The target was the YopX protein: MREILFRGKCRKSGRWIYGDLLKHGENDYSIYEEGKAYSIPVREETIGQYIGFKDYDGNRIFEGDIIKVSRKSKCGFGDIYGLVVAEWDSKQRAFVLLPSDDYFDDIRMIAVVNNKYNNPDLYKEVIA

The starting binder was an antibody Fv: VH: EVQLQQSGAELVRPGALVKLSCKASGFSVRDFAIHWVKQRPEQGLELIGWISLSWGLLIYDPKFQDKASITADTSSNTAYLQLSSLTSEDTAVYYCARKLENNTFYWGQGTTLTVSS VL: DIKMTQSPSSMSASLGESVTITCKASRDVFGIVSWYQQKPWKSPKTLIYYAKNLEDGVPSRFSGSGSGQDYSLTISSLESDDTATYYCLQGFSSLPTFGSGTKLELK

A model of the two together, with the target as the first chain:
């Protein structure tokens, strides 16, 4: 079964909460943290879904993550490294890596290095 | 909930071999990479290398490539650092660590290794 | 390999003073720098992640800044609890590398 997981920042503390997403009403979301008997209210704008891929450290990659990636040089030597952001693209009905013309199949996702909510300045730099 | 419990202090002679352990709790070594870091007395931190079982990766800093051997065992959920041909330069505290999504380390408590004649 | 040149190697300062510790990377590391505090006989403790973000539970007198190759940690209004060794770490490469450390002692 494909793993379905969400994250969001705790409204009170800003800590990232990971688990099952619950909608209680308009602008009223919480996440049931795995292994806990309770849910935690989260900031709606920070909610993101696990995109189904892990980095080389084993960390799950979520919507809004900034990721170090590599691919082989077209000349056959060395790796080309860069930073991308995982985002949902409603046109393609898929998670995509921005900015890039390449899709997941051509890119190795080496490491999550942060996310657009914790570092909006790097996010702007990556997508510019 | 994430915990890394390292084995106890070791006192060994030069030329010997030692195997240090790092037991993980709250996550599986099958799924997450484990890093090893060396700290000699009055000196800084040096990454030795890391292992990822899920990716089949074993990465060493070149200066440790002939000194260290990193392994992990999923049944005991434990990572290991083996050091061979010990000298006084190997006297240090050795840490295991897991890299978190914010690119920082969560550290074990460290194991002191003393190489003495 | 990416070298982190940390300075100074040691310093003494008085309670209430402000100090700044620097790290220079041998190449751009895109702000992927963390700062650790280590007290004797203890594991390093995260202070700052991603160059400028304060870790939960760390006092606000700690701050980080920098970009590109140049990064700094500033401790304002020094307290006795700040006696420790401080390390920077670049996490951009597959082999993360530490600065050499800065030993801070209070007069």
């Amino acid at each position: 079964m494909r793993e379905i997981l969400f994250r969001g920042k705790c409204r009170k503390s800003g800590r990232w909460i990971y688990g099952d997403l619950l909608k209680h009403g308009e602008n009223d979301y919480s996440i049931y943290e795995e292994g806990k008997a309770y849910s935690i209210p989260v900031r709606e704008e920070t909610i993101g879904q696990y995109i189904g891929f892990k980095d080389y450290d084993g960390n799950r990659i979520f919507e809004g993550d900034i990721i170090k990636v590599s691919r082989k040089s077209k000349c056959g030597f060395g790796d080309i490294y860069g930073l991308v952001v995982a985002e949902w693209d409603s046109k393609q009905r898929a998670f995509v890596l921005l900015p890039s013309d390449d899709y997941f199949d051509d890119i190795r996702m080496i490491a999550v290095v942060n996310n657009k909510y914790n570092n909006p300045d790097l996010y702007k730099e990556v997508i510019a | 909930e994430v915990q890394l419990q390292q084995s106890g202090a070791e006192l060994v002679r030069p030329g010997a071999l030692v195997k240090l352990s790092c037991k993980a709790s709250g996550f599986s070594v099958r799924d997450f990479a484990i890093h090893w870091v060396k700290q000699r007395p009055e000196q800084g931190l040096e990454l030795i290398g890391w292992i990822s079982l899920s990716w089949g990766l074993l990465i060493y800093d070149p200066k440790f490539q002939d000194k260290a051997s990193i392994t992990a065992d999923t049944s005991s959920n434990t990572a290991y650092l083996q050091l061979s041909s010990l000298t006084s330069e190997d006297t240090a505290v050795y840490y295991c660590a897991r890299k978190l999504e914010n690119n920082t380390f969560y550290w074990g408590q460290g194991t002191t290794l003393t190489v003495s004649s | 390999d990416i070298k982190m040149t940390q300075s100074p190697s040691s310093m003494s300062a008085s309670l209430g003073e402000s100090v700044t510790i620097t790290c220079k990377a041998s190449r751009d590391v895109f702000g992927i720098v963390s700062w650790y505090q280590q007290k004797p006989w203890k594991s390093p403790k995260t202070l700052i992640y991603y160059a400028k973000n304060l870790e939960d539970g760390v006092p606000s007198r700690f701050s980080g800044s920098g970009s590109g190759q140049d990064y700094s940690l500033t401790i304002s209004s020094l307290e006795s609890d700040d006696t420790a060794t401080y390390y920077c770490l670049q996490g951009f490469s597959s082999l993360p590398t530490f600065g050499s450390g800065t030993k801070l002692e209070l007069k």

The site on YopX included a loop from Lys54 to Asn59, strand residues such as Arg15, Trp16, Tyr18, Lys68 and Leu83, and a stretch from Ile110 to Glu125 that combined aliphatic side chains with asparagines and acidic groups. Binder residues are labelled heavy or light and numbered sequentially along each chain, not by an antibody scheme. All structures and outcomes were predicted rather than measured, and real binding may differ.

## Round 1: heavy D31H and F32L

The starting design, which could not be placed reliably on the target, served as the first baseline. Two swaps in CDR-H1, heavy D31H and F32L, replaced an acidic and an aromatic residue whose contacts were therefore unknown. The variant ranked worse and was dropped. Its position was also uncertain, so no contact explained the result.

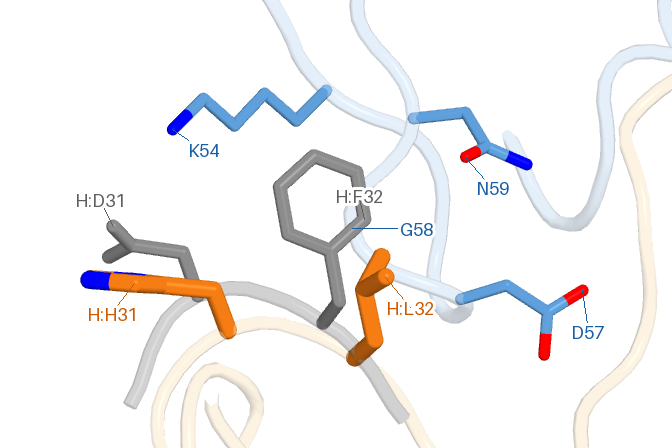
Heavy D31H and F32L, with old side chains in gray, new ones in orange, and target Lys54, Asp57, Gly58 and Asn59 in blue. In every panel, a dashed line is a polar contact in that particular model; some don't hold up in repeat predictions, and the text doesn't count them.

## Round 2: heavy F32W

Heavy F32W enlarged the ring of Phe32, which had no assignable partner, to an indole. The result was a predicted loss, and the baseline stayed. The extra bulk may have been unwelcome, but there was no dependable complex in which to check this.

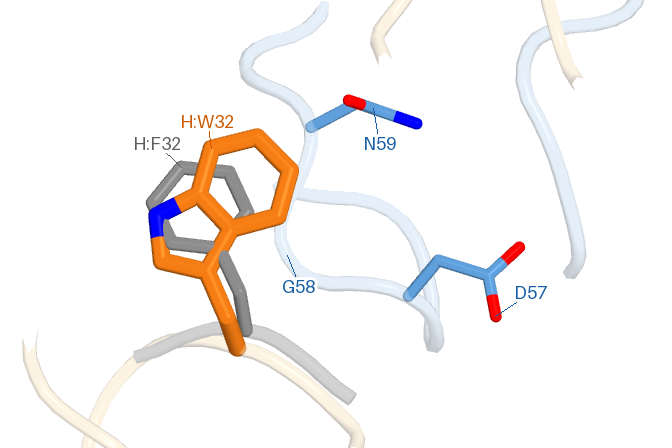
Heavy F32W with target Asp57, Gly58 and Asn59.

## Round 3: heavy K99R and E101L

In CDR-H3, heavy K99R kept a positive charge while heavy E101L exchanged a negative one for a hydrophobic side chain. Neither original residue had defined contacts. The pair was predicted to bind worse and was not kept. The binding mode remained unresolved, as did the cause of the loss.

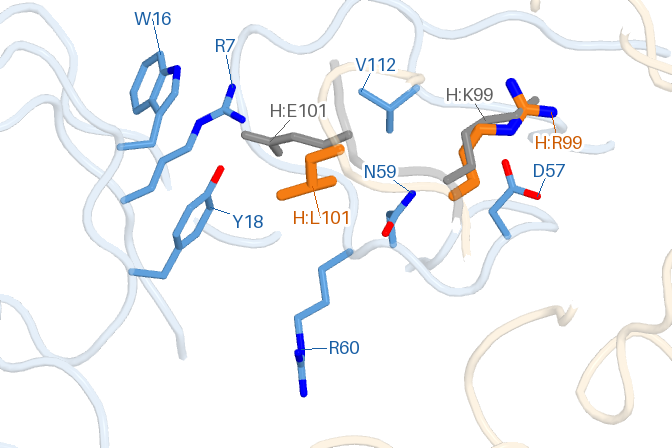
Heavy K99R and E101L with target residues including Trp16, Tyr18, Asp57 and Asn59.

## Round 4: heavy W50F and W55L

Heavy W50F and W55L reduced the size of two CDR-H2 tryptophans, both without known partners. This variant ranked worse, leaving the starting design as the baseline. It had no settled position on YopX either, and the effects of the two swaps could not be separated.

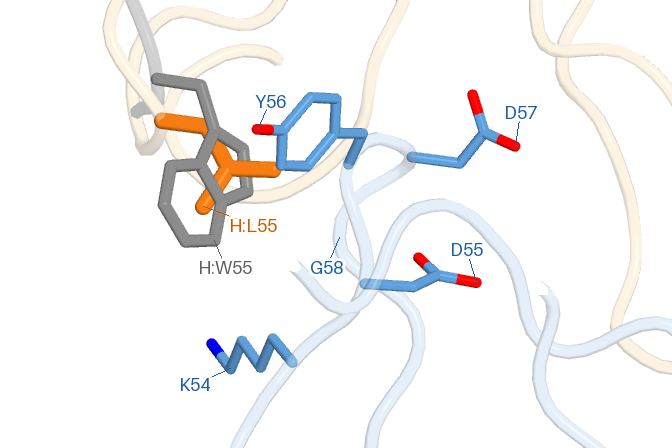
Heavy W55L with the target loop from Lys54 to Gly58.

## Round 5: light G31Q and S94D

Light G31Q in CDR-L1 and S94D in CDR-L3 put an amide and a carboxylate in place of two small residues with undefined contacts. The variant was predicted to bind better and became the baseline.

The Fv now took up a well-defined position. Light Gln31 hydrogen-bonded to target Asn119, while light Asp94 formed a salt bridge with target Lys68 and a hydrogen bond with target Tyr81. Polar anchors on separate parts of the site plausibly fixed the orientation, although neither swap was tested alone.

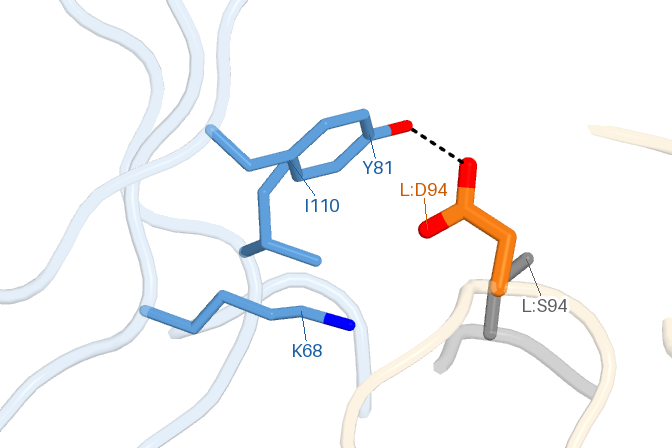
Light S94D with target Lys68, Tyr81 and Ile110.

## Round 6: heavy D31L and light D56F

Heavy D31L and light D56F made two aspartates hydrophobic. Heavy Asp31 had only grazed target Asp57 and Gly58, whereas light Asp56, in CDR-L2, had lain against target Arg15 and formed a salt bridge with it. The swaps were predicted to be tolerated, with about the same rank, and were not adopted.

Heavy Leu31 brushed target Lys54 and Gly58, and light Phe56 rested against target Arg15. The ring may have compensated for the lost charge pair, or that salt bridge may have contributed little.

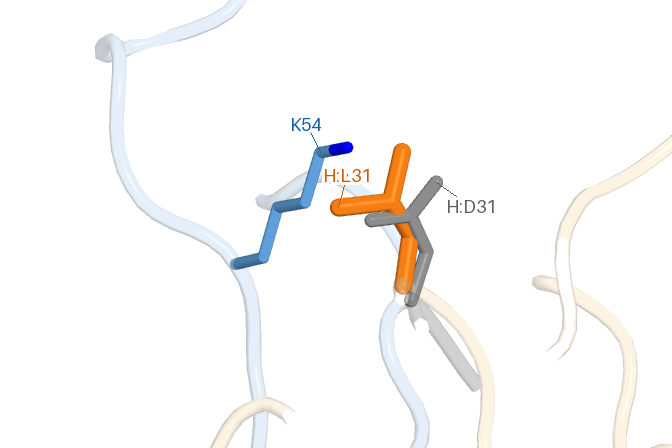
Heavy D31L with target Lys54.

## Round 7: heavy F32Y

Heavy F32Y added a hydroxyl to a ring that sat against target Gly58 and Asn59. Predicted binding was essentially unchanged, and the baseline kept phenylalanine. Heavy Tyr32 still contacted target Gly58 but no longer Asn59. The shared ring probably did most of the work, since the hydroxyl gained no hydrogen bond to the target.

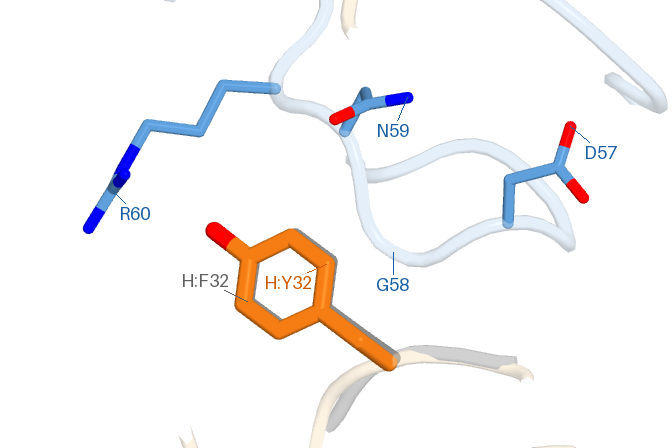
Heavy F32Y with target Asp57, Gly58, Asn59 and Arg60.

## Round 8: heavy F32V

Heavy F32V replaced the same ring, which covered target Gly58 and Asn59, with a short branched side chain. A large predicted loss followed, and the swap was rejected.

The binder could no longer be placed reliably. Glycine leaves the backbone exposed for a flat ring to lie on, and valine probably lacked the reach and shape to do so. Together with the earlier leucine, tryptophan and tyrosine variants, this suggested a preference for a single aromatic ring.

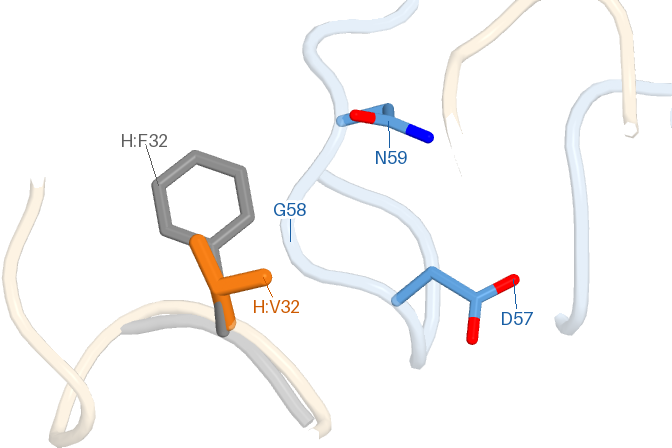
Heavy F32V with target Asp57, Gly58 and Asn59.

## Round 9: heavy S52M and light D56N

Heavy S52M lengthened a CDR-H2 serine that made marginal contact with target Tyr56. Light D56N neutralized the aspartate paired with target Arg15. The combination was predicted to be severely damaging and was discarded.

No dependable complex remained. Because the salt bridge had been given up without net cost in round 6, crowding of the target loop by methionine seemed the likelier cause. Neither swap was isolated, however.

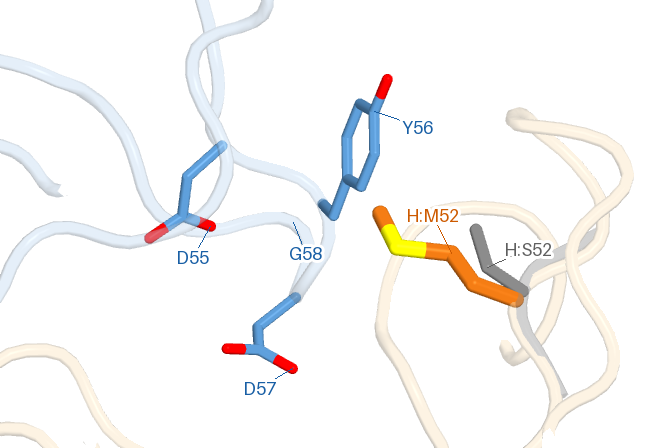
Heavy S52M, overlaid on the earlier design's pose, with target Asp55, Tyr56, Asp57 and Gly58.

## Round 10: heavy F32Y and L100G

Heavy F32Y, at the ring facing target Gly58 and Asn59, was combined with heavy L100G in CDR-H3, where leucine had made a backbone hydrogen bond to target Asn59. The variant ranked about level with the baseline, which was retained.

Heavy Tyr32 contacted target Gly58, and heavy Gly100 preserved the hydrogen bond, which needed no side chain. Heavy Trp55 gained packing against target Asp55, while heavy Arg98, Lys99 and Glu101 lost contacts with target Asn59. These shifts may have offset one another.

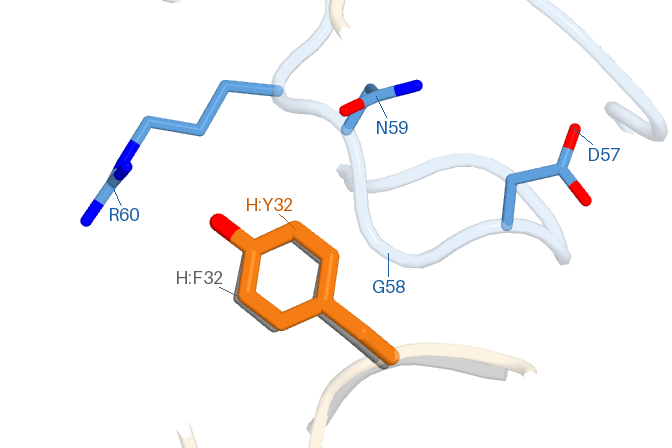
Heavy F32Y with target residues Asp57 to Arg60.

## Round 11: heavy W55Y and light I32V

Heavy W55Y altered a residue that lay against target Tyr56 and hydrogen-bonded to the backbone of target Asp55. Light I32V shortened a CDR-L1 side chain touching target Val113. The pair gave a predicted gain and was carried forward.

Heavy Tyr55 hydrogen-bonded to the backbone of target Lys54 and packed against both Asp55 and Tyr56, while light Val32 still touched target Val113. The phenol may have fitted the loop more closely than the indole, though a contribution from valine could not be excluded.

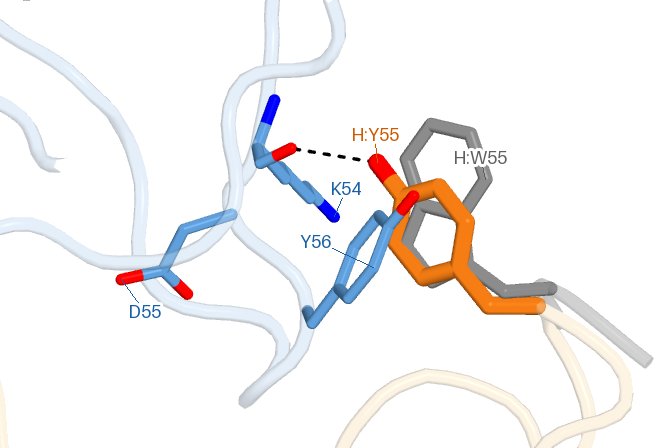
Heavy W55Y with target Lys54, Asp55 and Tyr56.

## Round 12: light F92L

Light F92L, in CDR-L3, replaced a phenylalanine that engaged target Lys68 through both packing and a backbone hydrogen bond. The variant was predicted to bind worse and was set aside. Light Leu92 kept the hydrogen bond but lost the packing, suggesting that side-chain contact with the lysine mattered and that hydrophobicity alone did not secure it.

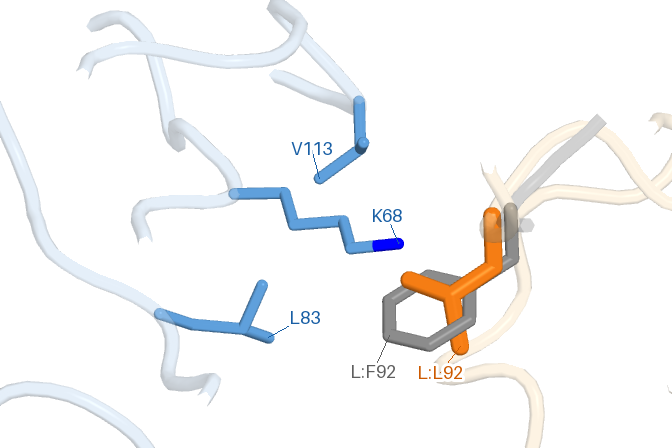
Light F92L with target Lys68, Leu83 and Val113.

## Round 13: light P96A

Light P96A removed a CDR-L3 proline that had no persistent contact with YopX. The swap was predicted to be advantageous and entered the baseline.

Light Ala96 had no persistent contact either, but heavy His35 gained a hydrogen bond to target Asp57 as heavy Lys99 lost its salt bridge to that residue. The effect was presumably indirect, perhaps through altered packing between the two chains. The contacts alone did not explain why the exchange was favorable.

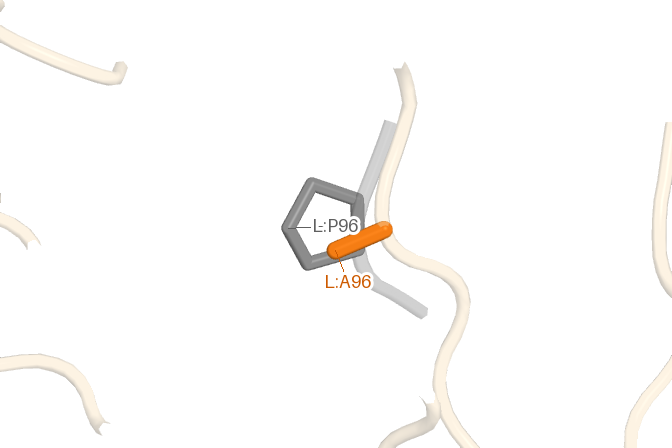
Light P96A, with no target residue near enough to be drawn.

## Round 14: heavy E101W and light F92E

Heavy E101W replaced a glutamate lying against target Tyr18 and Asn59, and light F92E put a carboxylate in place of the ring beside target Lys68. The variant ranked better, and both swaps were kept.

Heavy Trp101 packed against target Trp16. Light Glu92 retained the packing and backbone hydrogen bond to target Lys68 and added a salt bridge, while light Asp94 lost its own bridge to that lysine. Light Gln31 gained a hydrogen bond to target Asp121, light Tyr50 gained a backbone hydrogen bond to target Asn119, and light Asp28 came near the like-charged target Glu125. Aromatic packing and charge pairing could each have helped, but their shares were unknown.

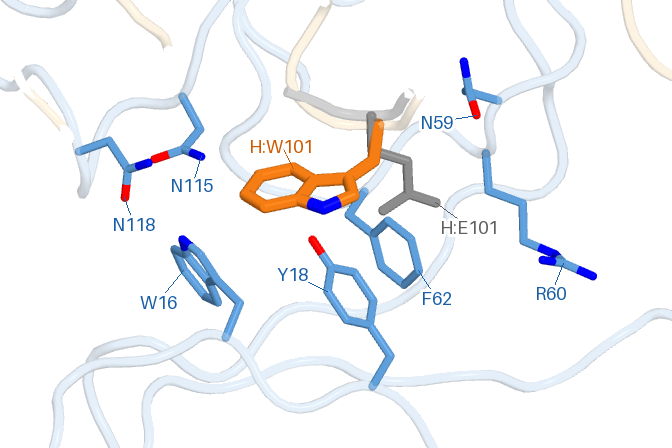
Heavy E101W with target residues including Trp16, Tyr18 and Asn59.

## The resulting design

The round 14 design was the best overall and ranked far better than the start. It carried heavy W55Y and E101W, with light G31Q, I32V, F92E, S94D and P96A.

Its sequence was: VH: EVQLQQSGAELVRPGALVKLSCKASGFSVRDFAIHWVKQRPEQGLELIGWISLSYGLLIYDPKFQDKASITADTSSNTAYLQLSSLTSEDTAVYYCARKLWNNTFYWGQGTTLTVSS VL: DIKMTQSPSSMSASLGESVTITCKASRDVFQVVSWYQQKPWKSPKTLIYYAKNLEDGVPSRFSGSGSGQDYSLTISSLESDDTATYYCLQGESDLATFGSGTKLELK

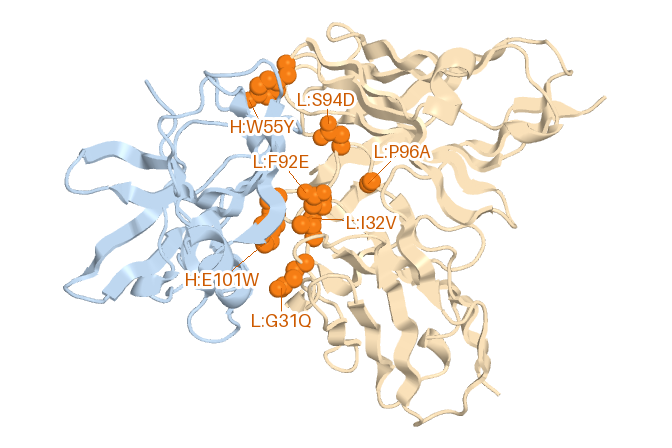
The final complex, with the target in pale blue, the binder in pale orange and side chains that differ from the start as orange spheres.

## What the predictions favored

At the target loop from Lys54 to Asn59, the predictions favored aromatic packing supported by hydrogen bonds. This meant a single ring at heavy 32 over target Gly58, and tyrosine at heavy 55, which joined heavy Trp50 and Leu57 around target Tyr56. Heavy Ala33 and His35 hydrogen-bonded to target Asp57, and the backbone at heavy 99 and 100 held target Asn59. Beyond the loop, the best design set a tryptophan at heavy 101 against target Trp16.

On the light chain, the favored pattern was an acidic residue at 92 that reached target Lys68, an amide at 31 for target Asn119 and Asp121, and a positive charge at 52 for that same aspartate. Light Val32 and Tyr50 covered target Val113, and light Phe30 covered target Leu83 and Leu122. Alanine was preferred to proline at light 96. Several of these positions were never varied, and others changed only in pairs.

The predictions disfavored valine or tryptophan at heavy 32, leucine at light 92 and, less certainly, a long side chain at heavy 52. Heavy 31, heavy 100 and light 56 appeared more permissive, although light Asn56 shared in a large predicted loss.